Designing an antibody Fv against Brucella suis DivK

The binder covers a surface of the response regulator DivK where an exposed loop, bearing glutamine, proline, glutamate and valine, runs beside helices that offer a tryptophan, leucines and several charged side chains.

Target sequence: MTKSVMIVEDNELNMKLFRDLIEASGYETIRTRSGLEALDLAREHHPDLILMDIQLPEVSGLEVTKWLKDDEELRHIPVIAVTAFAMKGDEERIRQGGCEAYISKPISVPRFIETIKSYLGDA

Starting binder: VH: EVQLVESGGGLVQPGGSLKLSCAASGFTFSDYYMNWVRQAPGKGLEWVARIRNEEHSYDTYYADSVKDRFTISRDDSKNTAYLQMNNLKTEDTAVYYCARYDTLEGAYFDYWGQGTLVTVSS VL: QTVVTQEPSLTVSPGGTVTLTCGSSTGAVTNSYLANWVQQKPGQAPRGLIGSTSNRNSGTPARFSGSLLGGKAALTLSGVQPEDEAEYYCLLLYKKIWVFGGGTKLTVL

Predicted starting complex, target first:
Amino acid sequence: MTKSVMIVEDNELNMKLFRDLIEASGYETIRTRSGLEALDLAREHHPDLILMDIQLPEVSGLEVTKWLKDDEELRHIPVIAVTAFAMKGDEERIRQGGCEAYISKPISVPRFIETIKSYLGDA
Amino acid sequence: EVQLVESGGGLVQPGGSLKLSCAASGFTFSDYYMNWVRQAPGKGLEWVARIRNEEHSYDTYYADSVKDRFTISRDDSKNTAYLQMNNLKTEDTAVYYCARYDTLEGAYFDYWGQGTLVTVSS
Amino acid sequence: QTVVTQEPSLTVSPGGTVTLTCGSSTGAVTNSYLANWVQQKPGQAPRGLIGSTSNRNSGTPARFSGSLLGGKAALTLSGVQPEDEAEYYCLLLYKKIWVFGGGTKLTVL
């Protein structure tokens, strides 16, 4: 069974980078630019991991993560936050929002791949 | 203390132009999106425009009623948002508020300025 | 065209409980509508109270709570104070634009 990662990211260059790195690692990707579509796509495709950009066009990715964790069908799916913002208490607030970890932008390719593999194992 | 101060309102004739400013302080302006919201005299609130931050290419969104006539912009070095209003109509008469848009903590329309009055009249 | 509907006015006694509602012509209001509640006192600028259904903004008193109720967004005030007399606007996100309700004038007698 090939494991899959859902990527919620509205920036086309970031989406391409994340997709290319994840697929080169042997996983499949499900992609959306809309945080508001994330729950329906997760129900349809049942990803093994979600990468969630925190600052989306209309909505906070932390809010979408809360919706995912409140859903009995979806709450088991680990969510990794992707963020450029460092605010006081950011790591604790991200964890309290339901995210398992975070990846800071600009990403480190080795750290990005290591983090994904730590949740999914080698392909 | 988060503060937003609008300026640039005034009296203008139909077909005229004005540029509004929203000076921000008390927070890291470049981390937030910004909105303009208006309120016609004796009426309710109406959303006008939103601008995203630099990380998101300063993308803009407009209500249909102002699209192609109004342009929202920002200068992060001056902590200021702007609303350029062209081809003004009498129905654009309103108090114009700027509002901070928080997608980081999910508060959205959390802080507002005091507003600036725009009157479009012959 | 989306219409967001609120009660035009409500009255409550000091210390009482009142619930304001916010419905949409597009259907039942869900969390994805990101319902916000904004307070505007006479002669003053608006301020945000609730972000996204139930998320109290910093500085919003605990007597204000947001929820979904019967296919509408709802703002409940428990233990209403005289200073809560104001106009309350809800706003809903639909297809990337925000639509305000007509506002509810809350009178505290």

All structures and outcomes here are computed, and none has been checked by experiment. Numbering is sequential along each chain. Binder residues are marked heavy or light; unmarked residues are the target's. Each trial mutates the incumbent, the best design so far, and is compared with it.

Trial 1. Heavy Tyr101 hydrogen-bonds to the Glu58 backbone, and light Lys96 grazes Glu58. Could heavy Tyr101Pro and light Lys96Asn tighten the binder's hold?

Result: Yes, a slightly tighter hold is predicted, and both are kept. The proline makes no steady contact, but heavy Tyr108 takes over the backbone bond, which may compensate.

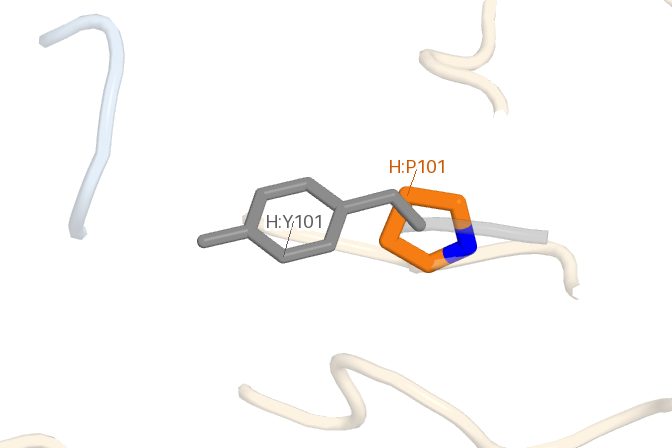
Heavy Tyr101Pro, with the old binder overlaid on the new pose; close-ups show old side chains gray, new ones orange and any target residues blue. Only one of the repeated predictions is pictured each time, with dashes for its possible hydrogen bonds; a bond that most other predictions lack is treated as absent in the text.

Trial 2. Heavy Arg52 touches Pro57 and salt-bridges Glu58, while heavy Pro101 lacks a partner. With heavy Arg52Tyr and Pro101Tyr, should we expect improvement?

Result: No, expect no meaningful change. Both tyrosines hydrogen-bond to Glu58, perhaps just offsetting the salt bridge and other bonds lost.

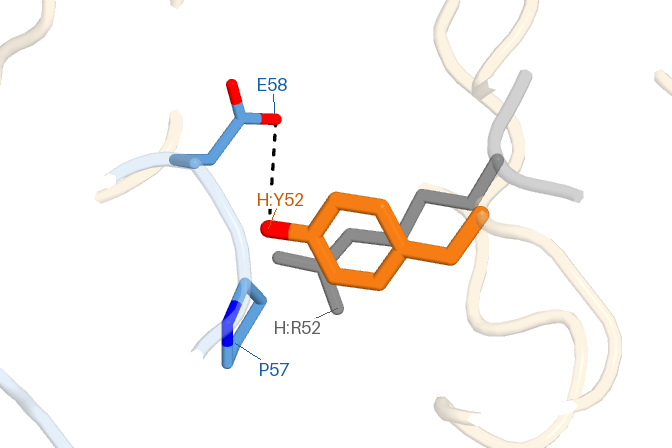
Heavy Arg52Tyr with target Pro57 and Glu58.

Trial 3. Heavy Tyr33 contacts Pro57, heavy Arg50 salt-bridges Glu58, light Ser32 meets Leu36, and light Ser54 grazes Lys66. Is binding enhanced by heavy Tyr33Ile and Arg50Tyr with light Ser32Val and Ser54Tyr?

Result: No, predicted binding is greatly diminished. No reliable pose emerges, so contacts cannot identify the cause.

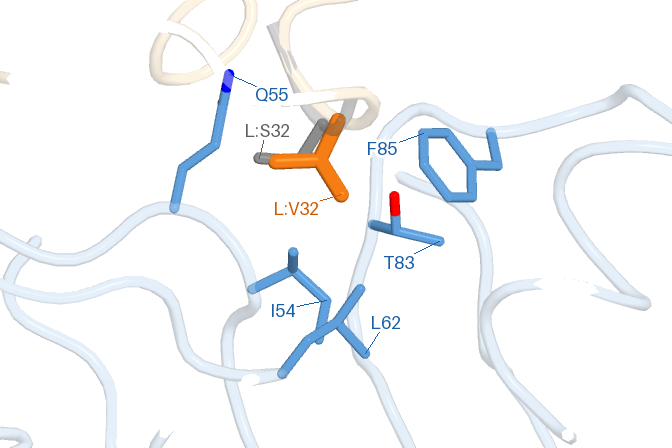
Light Ser32Val, overlaid, with target Ile54, Gln55 and Phe85.

Trial 4. Heavy Pro101 has no steady contact, heavy Thr103 touches Glu58 and Val59, light Asn31 meets Trp67, and light Leu34 lies against Leu36, Val59 and Trp67. Are heavy Pro101Gly and Thr103Tyr with light Asn31Thr and Leu34His better, worse or equivalent?

Result: A far worse binder is predicted, with no dependable pose. Polar histidine may suit that hydrophobic patch poorly, though its effect is not isolated.

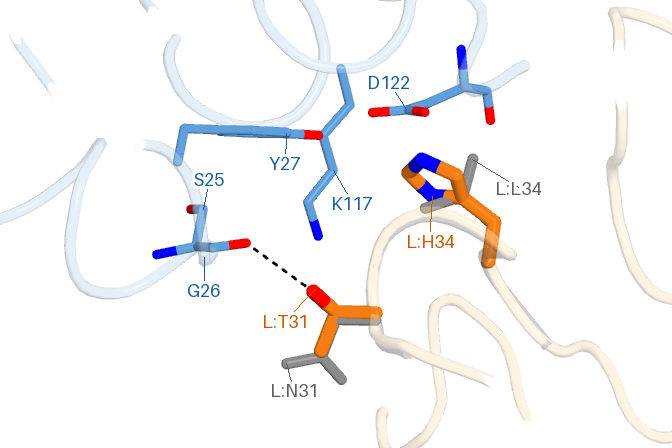
Light Leu34His and Asn31Thr, overlaid, with target Tyr27, Lys117 and Asp122.

Trial 5. Light Asn31 rests on Trp67, and light Asn96 grazes Glu58. What do light Asn31His and Asn96Lys do to target engagement?

Result: Probably no change in modelled engagement. Both replacements keep much the same contacts, and heavy Arg50 loses its salt bridge while bonds form elsewhere.

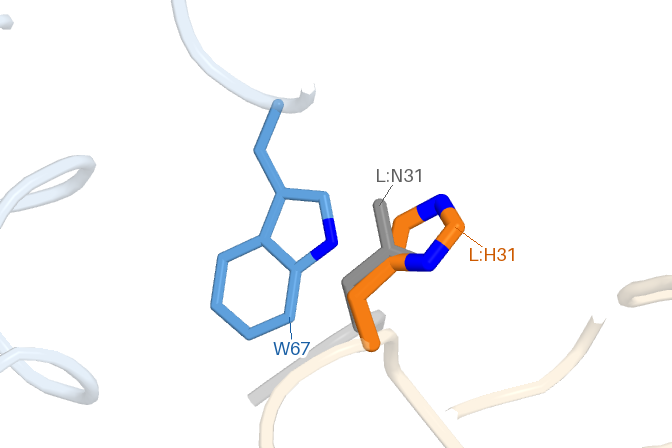
Light Asn31His with target Trp67.

Trial 6. Heavy Glu105 grazes Arg93, heavy Tyr108 bonds to the Glu58 backbone, light Ser32 meets Leu36, and light Asn55 bonds to Glu63. Could heavy Glu105Phe and Tyr108Val with light Ser32Gly and Asn55Ser tighten the hold?

Result: No, a far looser hold is predicted. Replacing hydrogen-bonding side chains may contribute, but the pose is too uncertain to tell.

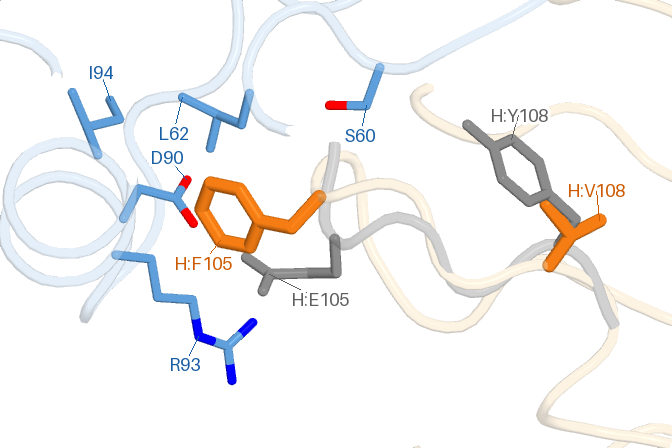
Heavy Glu105Phe and Tyr108Val, overlaid, with target Ser60, Leu62 and Arg93.

Trial 7. Heavy Glu105 only brushes Arg93, as light Asn96 does Glu58. Should we expect improvement from heavy Glu105Tyr and light Asn96Lys?

Result: No, expect little change. The tyrosine lies against Arg93 and hydrogen-bonds to it, possibly balancing the loss of heavy Arg50's salt bridge.

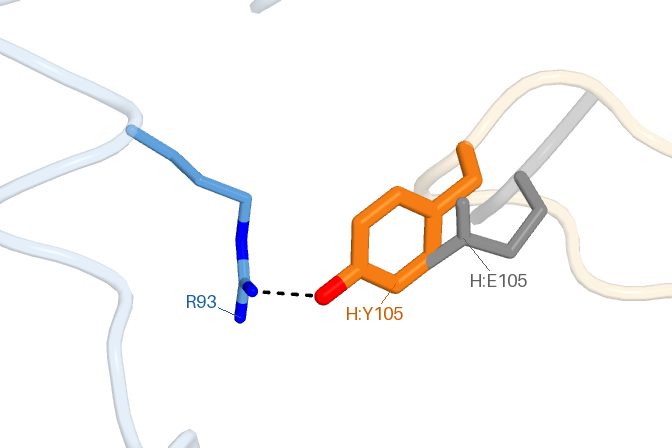
Heavy Glu105Tyr with target Arg93.

Trial 8. Heavy Tyr33 and His56 contact Pro57, heavy Arg50 pairs with Glu58, and heavy Leu104 grazes Ser60. Is binding enhanced by heavy Tyr33Trp, Arg50Lys, His56Val and Leu104Tyr?

Result: No, computed binding falls sharply, leaving no trustworthy pose. Reshaping so many of the target loop's partners together may spoil the fit.

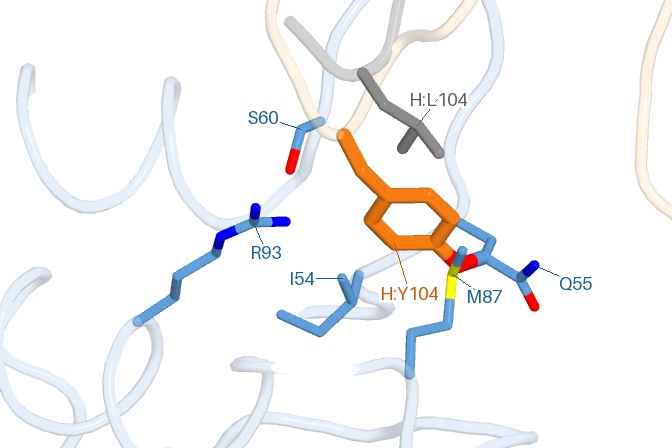
Heavy Leu104Tyr with target Gln55, Ser60 and Arg93.

Trial 9. Heavy Arg52 pairs with Glu58 and, like heavy His56, touches Pro57; light Asn31 and Leu34 share Trp67. Are heavy Arg52Tyr and His56Val with light Asn31Trp and Leu34Tyr better, worse or equivalent?

Result: A far worse binder is predicted, its placement uncertain. Heavy Arg52Tyr is tolerated in trial 2, so suspicion falls on the valine or on crowding around Trp67.

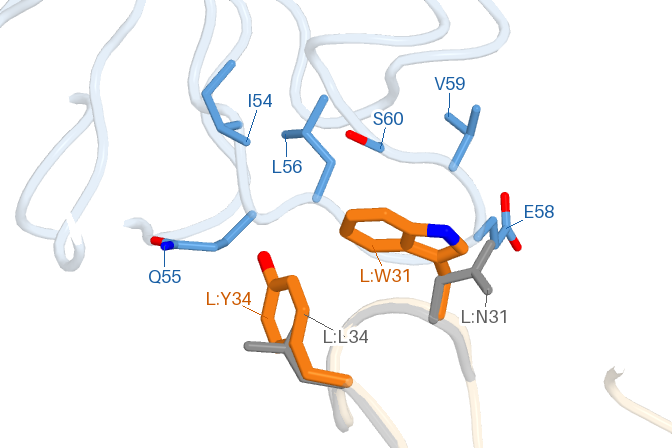
Light Leu34Tyr and Asn31Trp, overlaid, with target Gln55, Glu58 and Val59.

Trial 10. Heavy Arg52 contacts Pro57 and Glu58, light Asn31 meets Trp67, and heavy Pro101 and light Thr30 lack partners. How do heavy Arg52Leu and Pro101Tyr with light Thr30Arg and Asn31His affect engagement?

Result: Slightly stronger engagement is predicted, and this becomes the incumbent. Light Arg30 salt-bridges Asp40, despite the like charge of Arg43 nearby, and light His31 stays on Trp67. Heavy Tyr101 regains the Glu58 backbone. The gains plausibly outweigh the contacts that heavy Leu52 gives up.

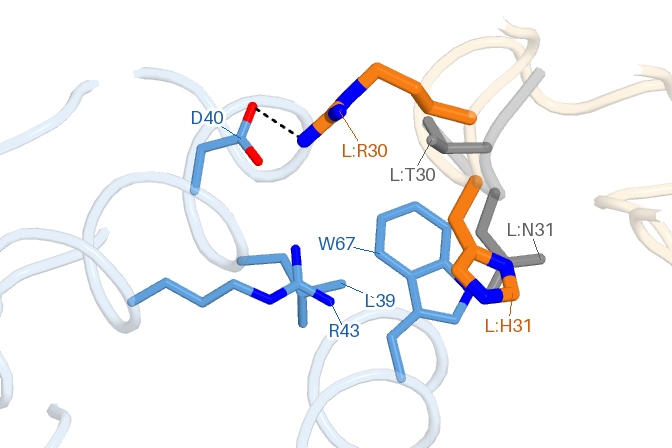
Light Asn31His and Thr30Arg with target Asp40, Arg43 and Trp67.

Trial 11. Heavy Arg50 salt-bridges Glu58, and light Ser52 hydrogen-bonds to Glu63. Could heavy Arg50Tyr and light Ser52Asn tighten the hold?

Result: No, the modelled hold is far looser, without a reliable pose. Trial 3 shares heavy Arg50Tyr, suggesting that a neutral ring fits poorly beside Glu58, though neither trial isolates it.

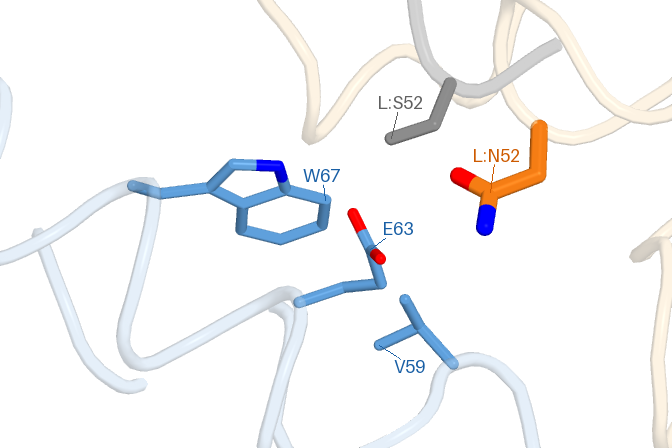
Light Ser52Asn with target Val59, Glu63 and Trp67.

Trial 12. Heavy Tyr101 and light Leu93 contact Glu58, light His31 meets Trp67, and light Leu34 spans Leu36, Glu58, Val59 and Trp67. Should we expect improvement from heavy Tyr101Glu with light His31Arg, Leu34Val and Leu93Tyr?

Result: No, expect a decline. Light Arg31 pairs with Asp70 and light Tyr93 reaches Leu36, but the shorter light Val34 loses nearly all its packing. Heavy Glu101 drops the backbone bond and may repel Glu58.

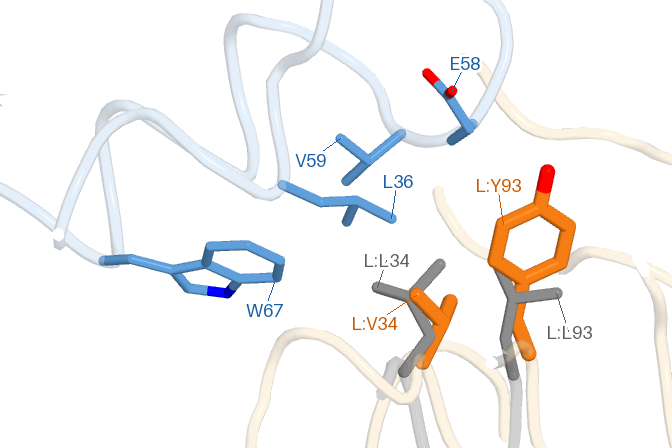
Light Leu34Val and Leu93Tyr with target Leu36, Glu58, Val59 and Trp67.

Trial 13. Heavy Tyr33 and light Asn96 skim the Glu58 loop, heavy Glu55 lies against Gln55, and light Tyr33 has no steady contact. Is binding enhanced by heavy Tyr33Glu and Glu55Leu with light Tyr33Asn and Asn96Lys?

Result: Yes, predicted binding is enhanced, and all are carried forward. Light Lys96 salt-bridges Glu58, heavy Leu55 stays on Gln55, and heavy Glu33 and light Asn33 lack partners. The lysine brings no gain in trials 5 and 7, so any benefit probably depends on its surroundings.

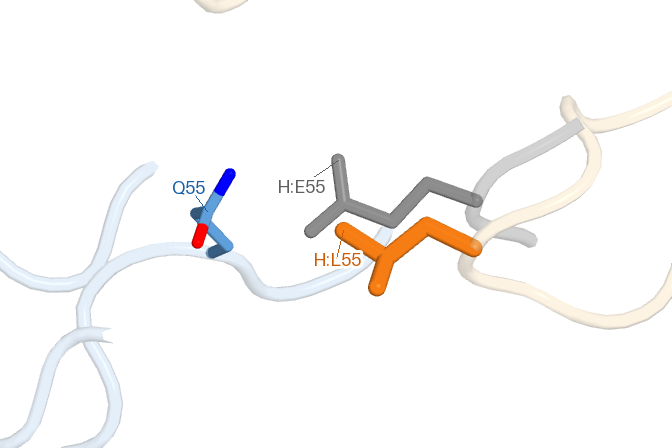
Heavy Glu55Leu with target Gln55.

Trial 14. Heavy Tyr101 bonds to the Glu58 backbone, and light His31 rests on Trp67. Are heavy Tyr101Leu and light His31Ile better, worse or equivalent?

Result: Probably a worse binder, by prediction. Isoleucine keeps the Trp67 contact, but leucine has no hydroxyl for the backbone bond, and that unreplaced loss may matter.

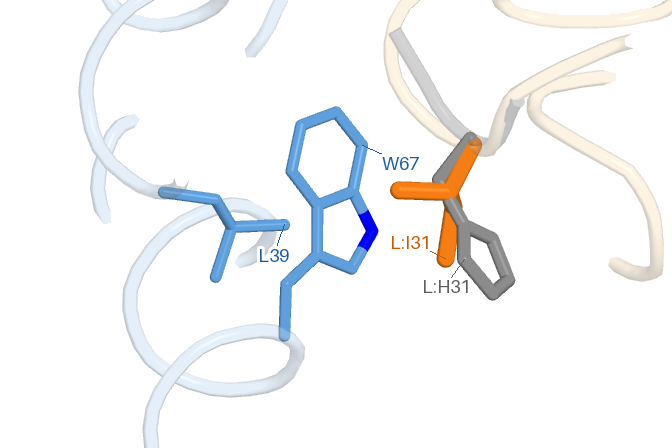
Light His31Ile with target Leu39 and Trp67.

Trial 15. Heavy Thr103 touches Glu58, and light His31 touches Trp67. How do heavy Thr103Pro and light His31Arg affect engagement?

Result: Slightly stronger engagement is expected, and both join the incumbent. Arginine stays on Trp67, while proline covers Glu58 and Val59. Its rigid ring may steady the binder's loop, where heavy Leu104 now meets Ser60 and heavy Glu105 salt-bridges Arg93.

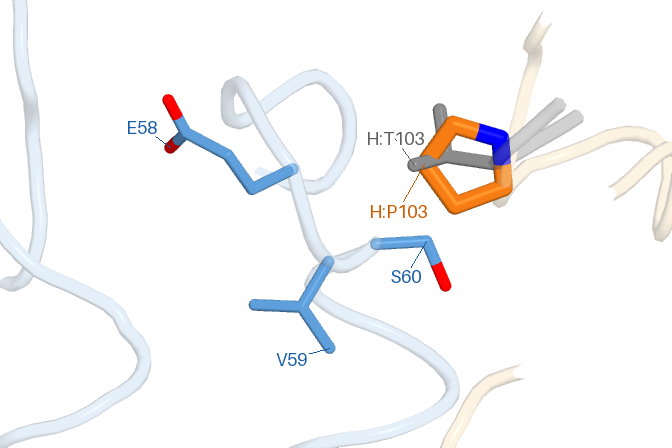
Heavy Thr103Pro with target Glu58, Val59 and Ser60.

Trial 16. Heavy His56 hydrogen-bonds to Asp10 and the Gln55 backbone, and heavy Leu104 contacts Ser60, Leu62, Phe85 and Arg93. Could heavy His56Phe and Leu104Ser tighten the hold?

Result: No, the predicted hold stays similar. Phenylalanine lies along Gln55, Leu56 and Pro57, while serine merely brushes Ser60. The contacts do not explain why the losses cost so little.

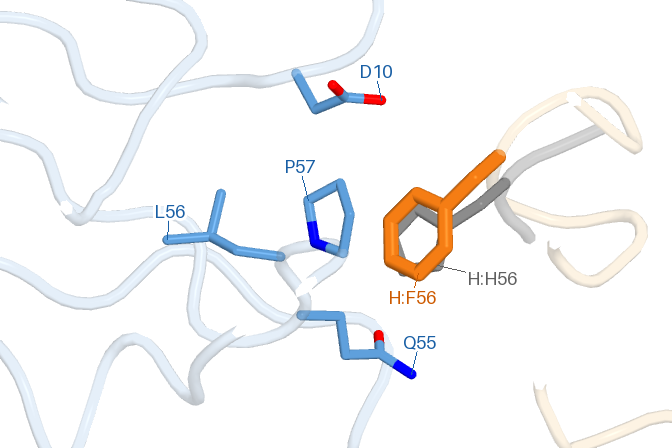
Heavy His56Phe with target Asp10, Gln55, Leu56 and Pro57.

Trial 17. Heavy Arg50 salt-bridges Glu58, as heavy Glu105 does Arg93. Should we expect improvement from heavy Arg50Asn and Glu105Tyr?

Result: No, expect a slight decline. Both bridges vanish, perhaps cushioned by new links from heavy Glu33 to the Glu58 backbone and from light Arg31 to Asp70.

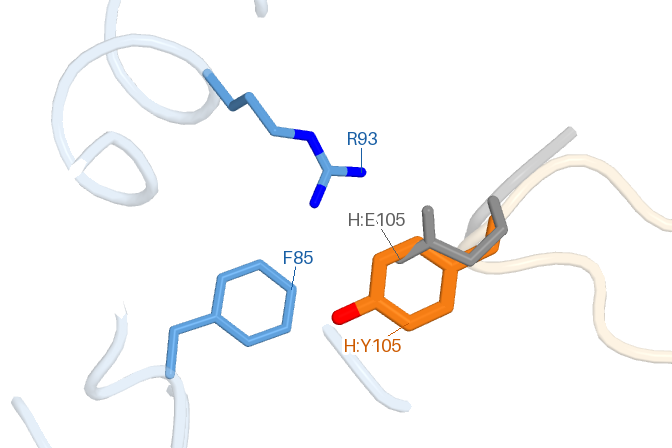
Heavy Glu105Tyr with target Phe85 and Arg93.

Trial 18. Light Arg31 rests on Trp67, and light Ser32 on Leu36. Is binding enhanced by light Arg31Trp and Ser32Val?

Result: No, predicted binding is diminished. Both keep their partners, but heavy-chain contacts with Gln55, Ser60 and Arg93 are lost, suggesting that the bulkier shapes shift the binder.

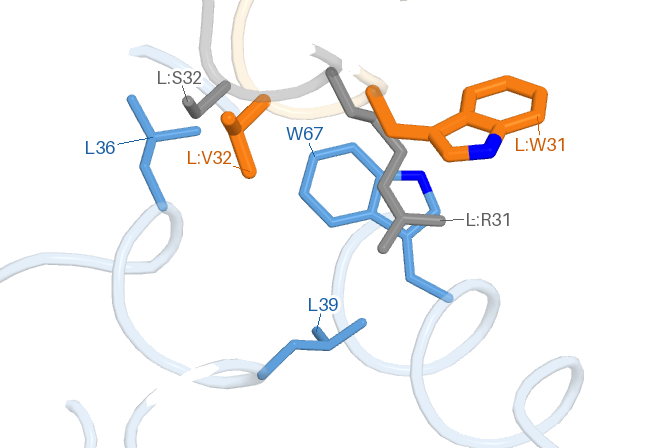
Light Arg31Trp and Ser32Val with target Leu36, Leu39 and Trp67.

Trial 19. Heavy Tyr101 contacts Glu58, while light Arg30, Arg31 and Asn55 contact target Asp40, Trp67 and Glu63, respectively. How do heavy Tyr101Val and light Arg30Thr, Arg31Asn and Asn55Ser affect engagement?

Result: Probably no change in computed engagement. Of these residues, only light Asn31 keeps its partner. Backbone bonds from heavy Tyr108 to Glu58 and light Ser32 to Leu36 may compensate.

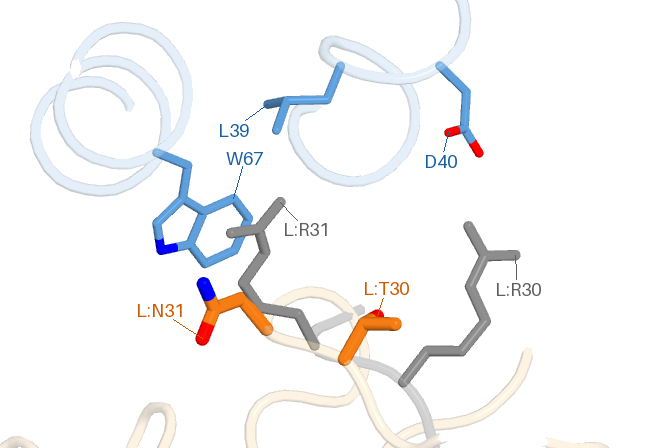
Light Arg31Asn and Arg30Thr with target Leu39, Asp40 and Trp67.

The best design overall comes from trial 15: VH: EVQLVESGGGLVQPGGSLKLSCAASGFTFSDYEMNWVRQAPGKGLEWVARILNELHSYDTYYADSVKDRFTISRDDSKNTAYLQMNNLKTEDTAVYYCARYDPLEGAYFDYWGQGTLVTVSS VL: QTVVTQEPSLTVSPGGTVTLTCGSSTGAVRRSNLANWVQQKPGQAPRGLIGSTSNRNSGTPARFSGSLLGGKAALTLSGVQPEDEAEYYCLLLYKKIWVFGGGTKLTVL

It carries heavy Tyr33Glu, Arg52Leu, Glu55Leu and Thr103Pro, plus light Thr30Arg, Asn31Arg and Tyr33Asn. It is predicted to be far better than the start, with moderate confidence in its interface.

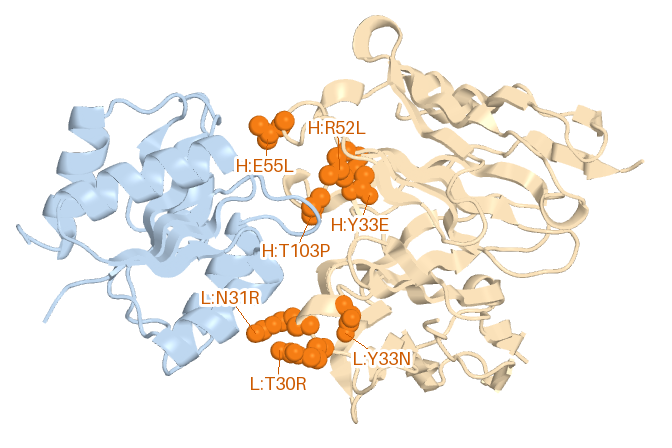
The final complex, with the target pale blue, the binder pale orange and side chains that differ from the start as orange spheres.

The predictions favor surrounding Glu58 with positive charge from heavy Arg50 and light Lys96, packing from heavy Pro103 and light Leu93, and a backbone hydrogen bond from heavy Tyr101 or Tyr108. They also favor leucine at light 34 against Leu36, Val59 and Trp67, a small serine at light 32, and a small hydrogen-bonding partner for Glu63 at light 52. The edges appear more forgiving: light 31 accepts asparagine, histidine or arginine, heavy 56 accepts histidine or phenylalanine, and the salt bridges to Asp40 and Arg93 accompany gains without seeming essential.

Because mutations come in groups, the warnings are inferences: avoid replacing heavy Arg50, especially with tyrosine, resizing light Leu34 or Ser32, putting tryptophan at light 31 or valine at heavy 56, and leaving the Glu58 backbone without a partner.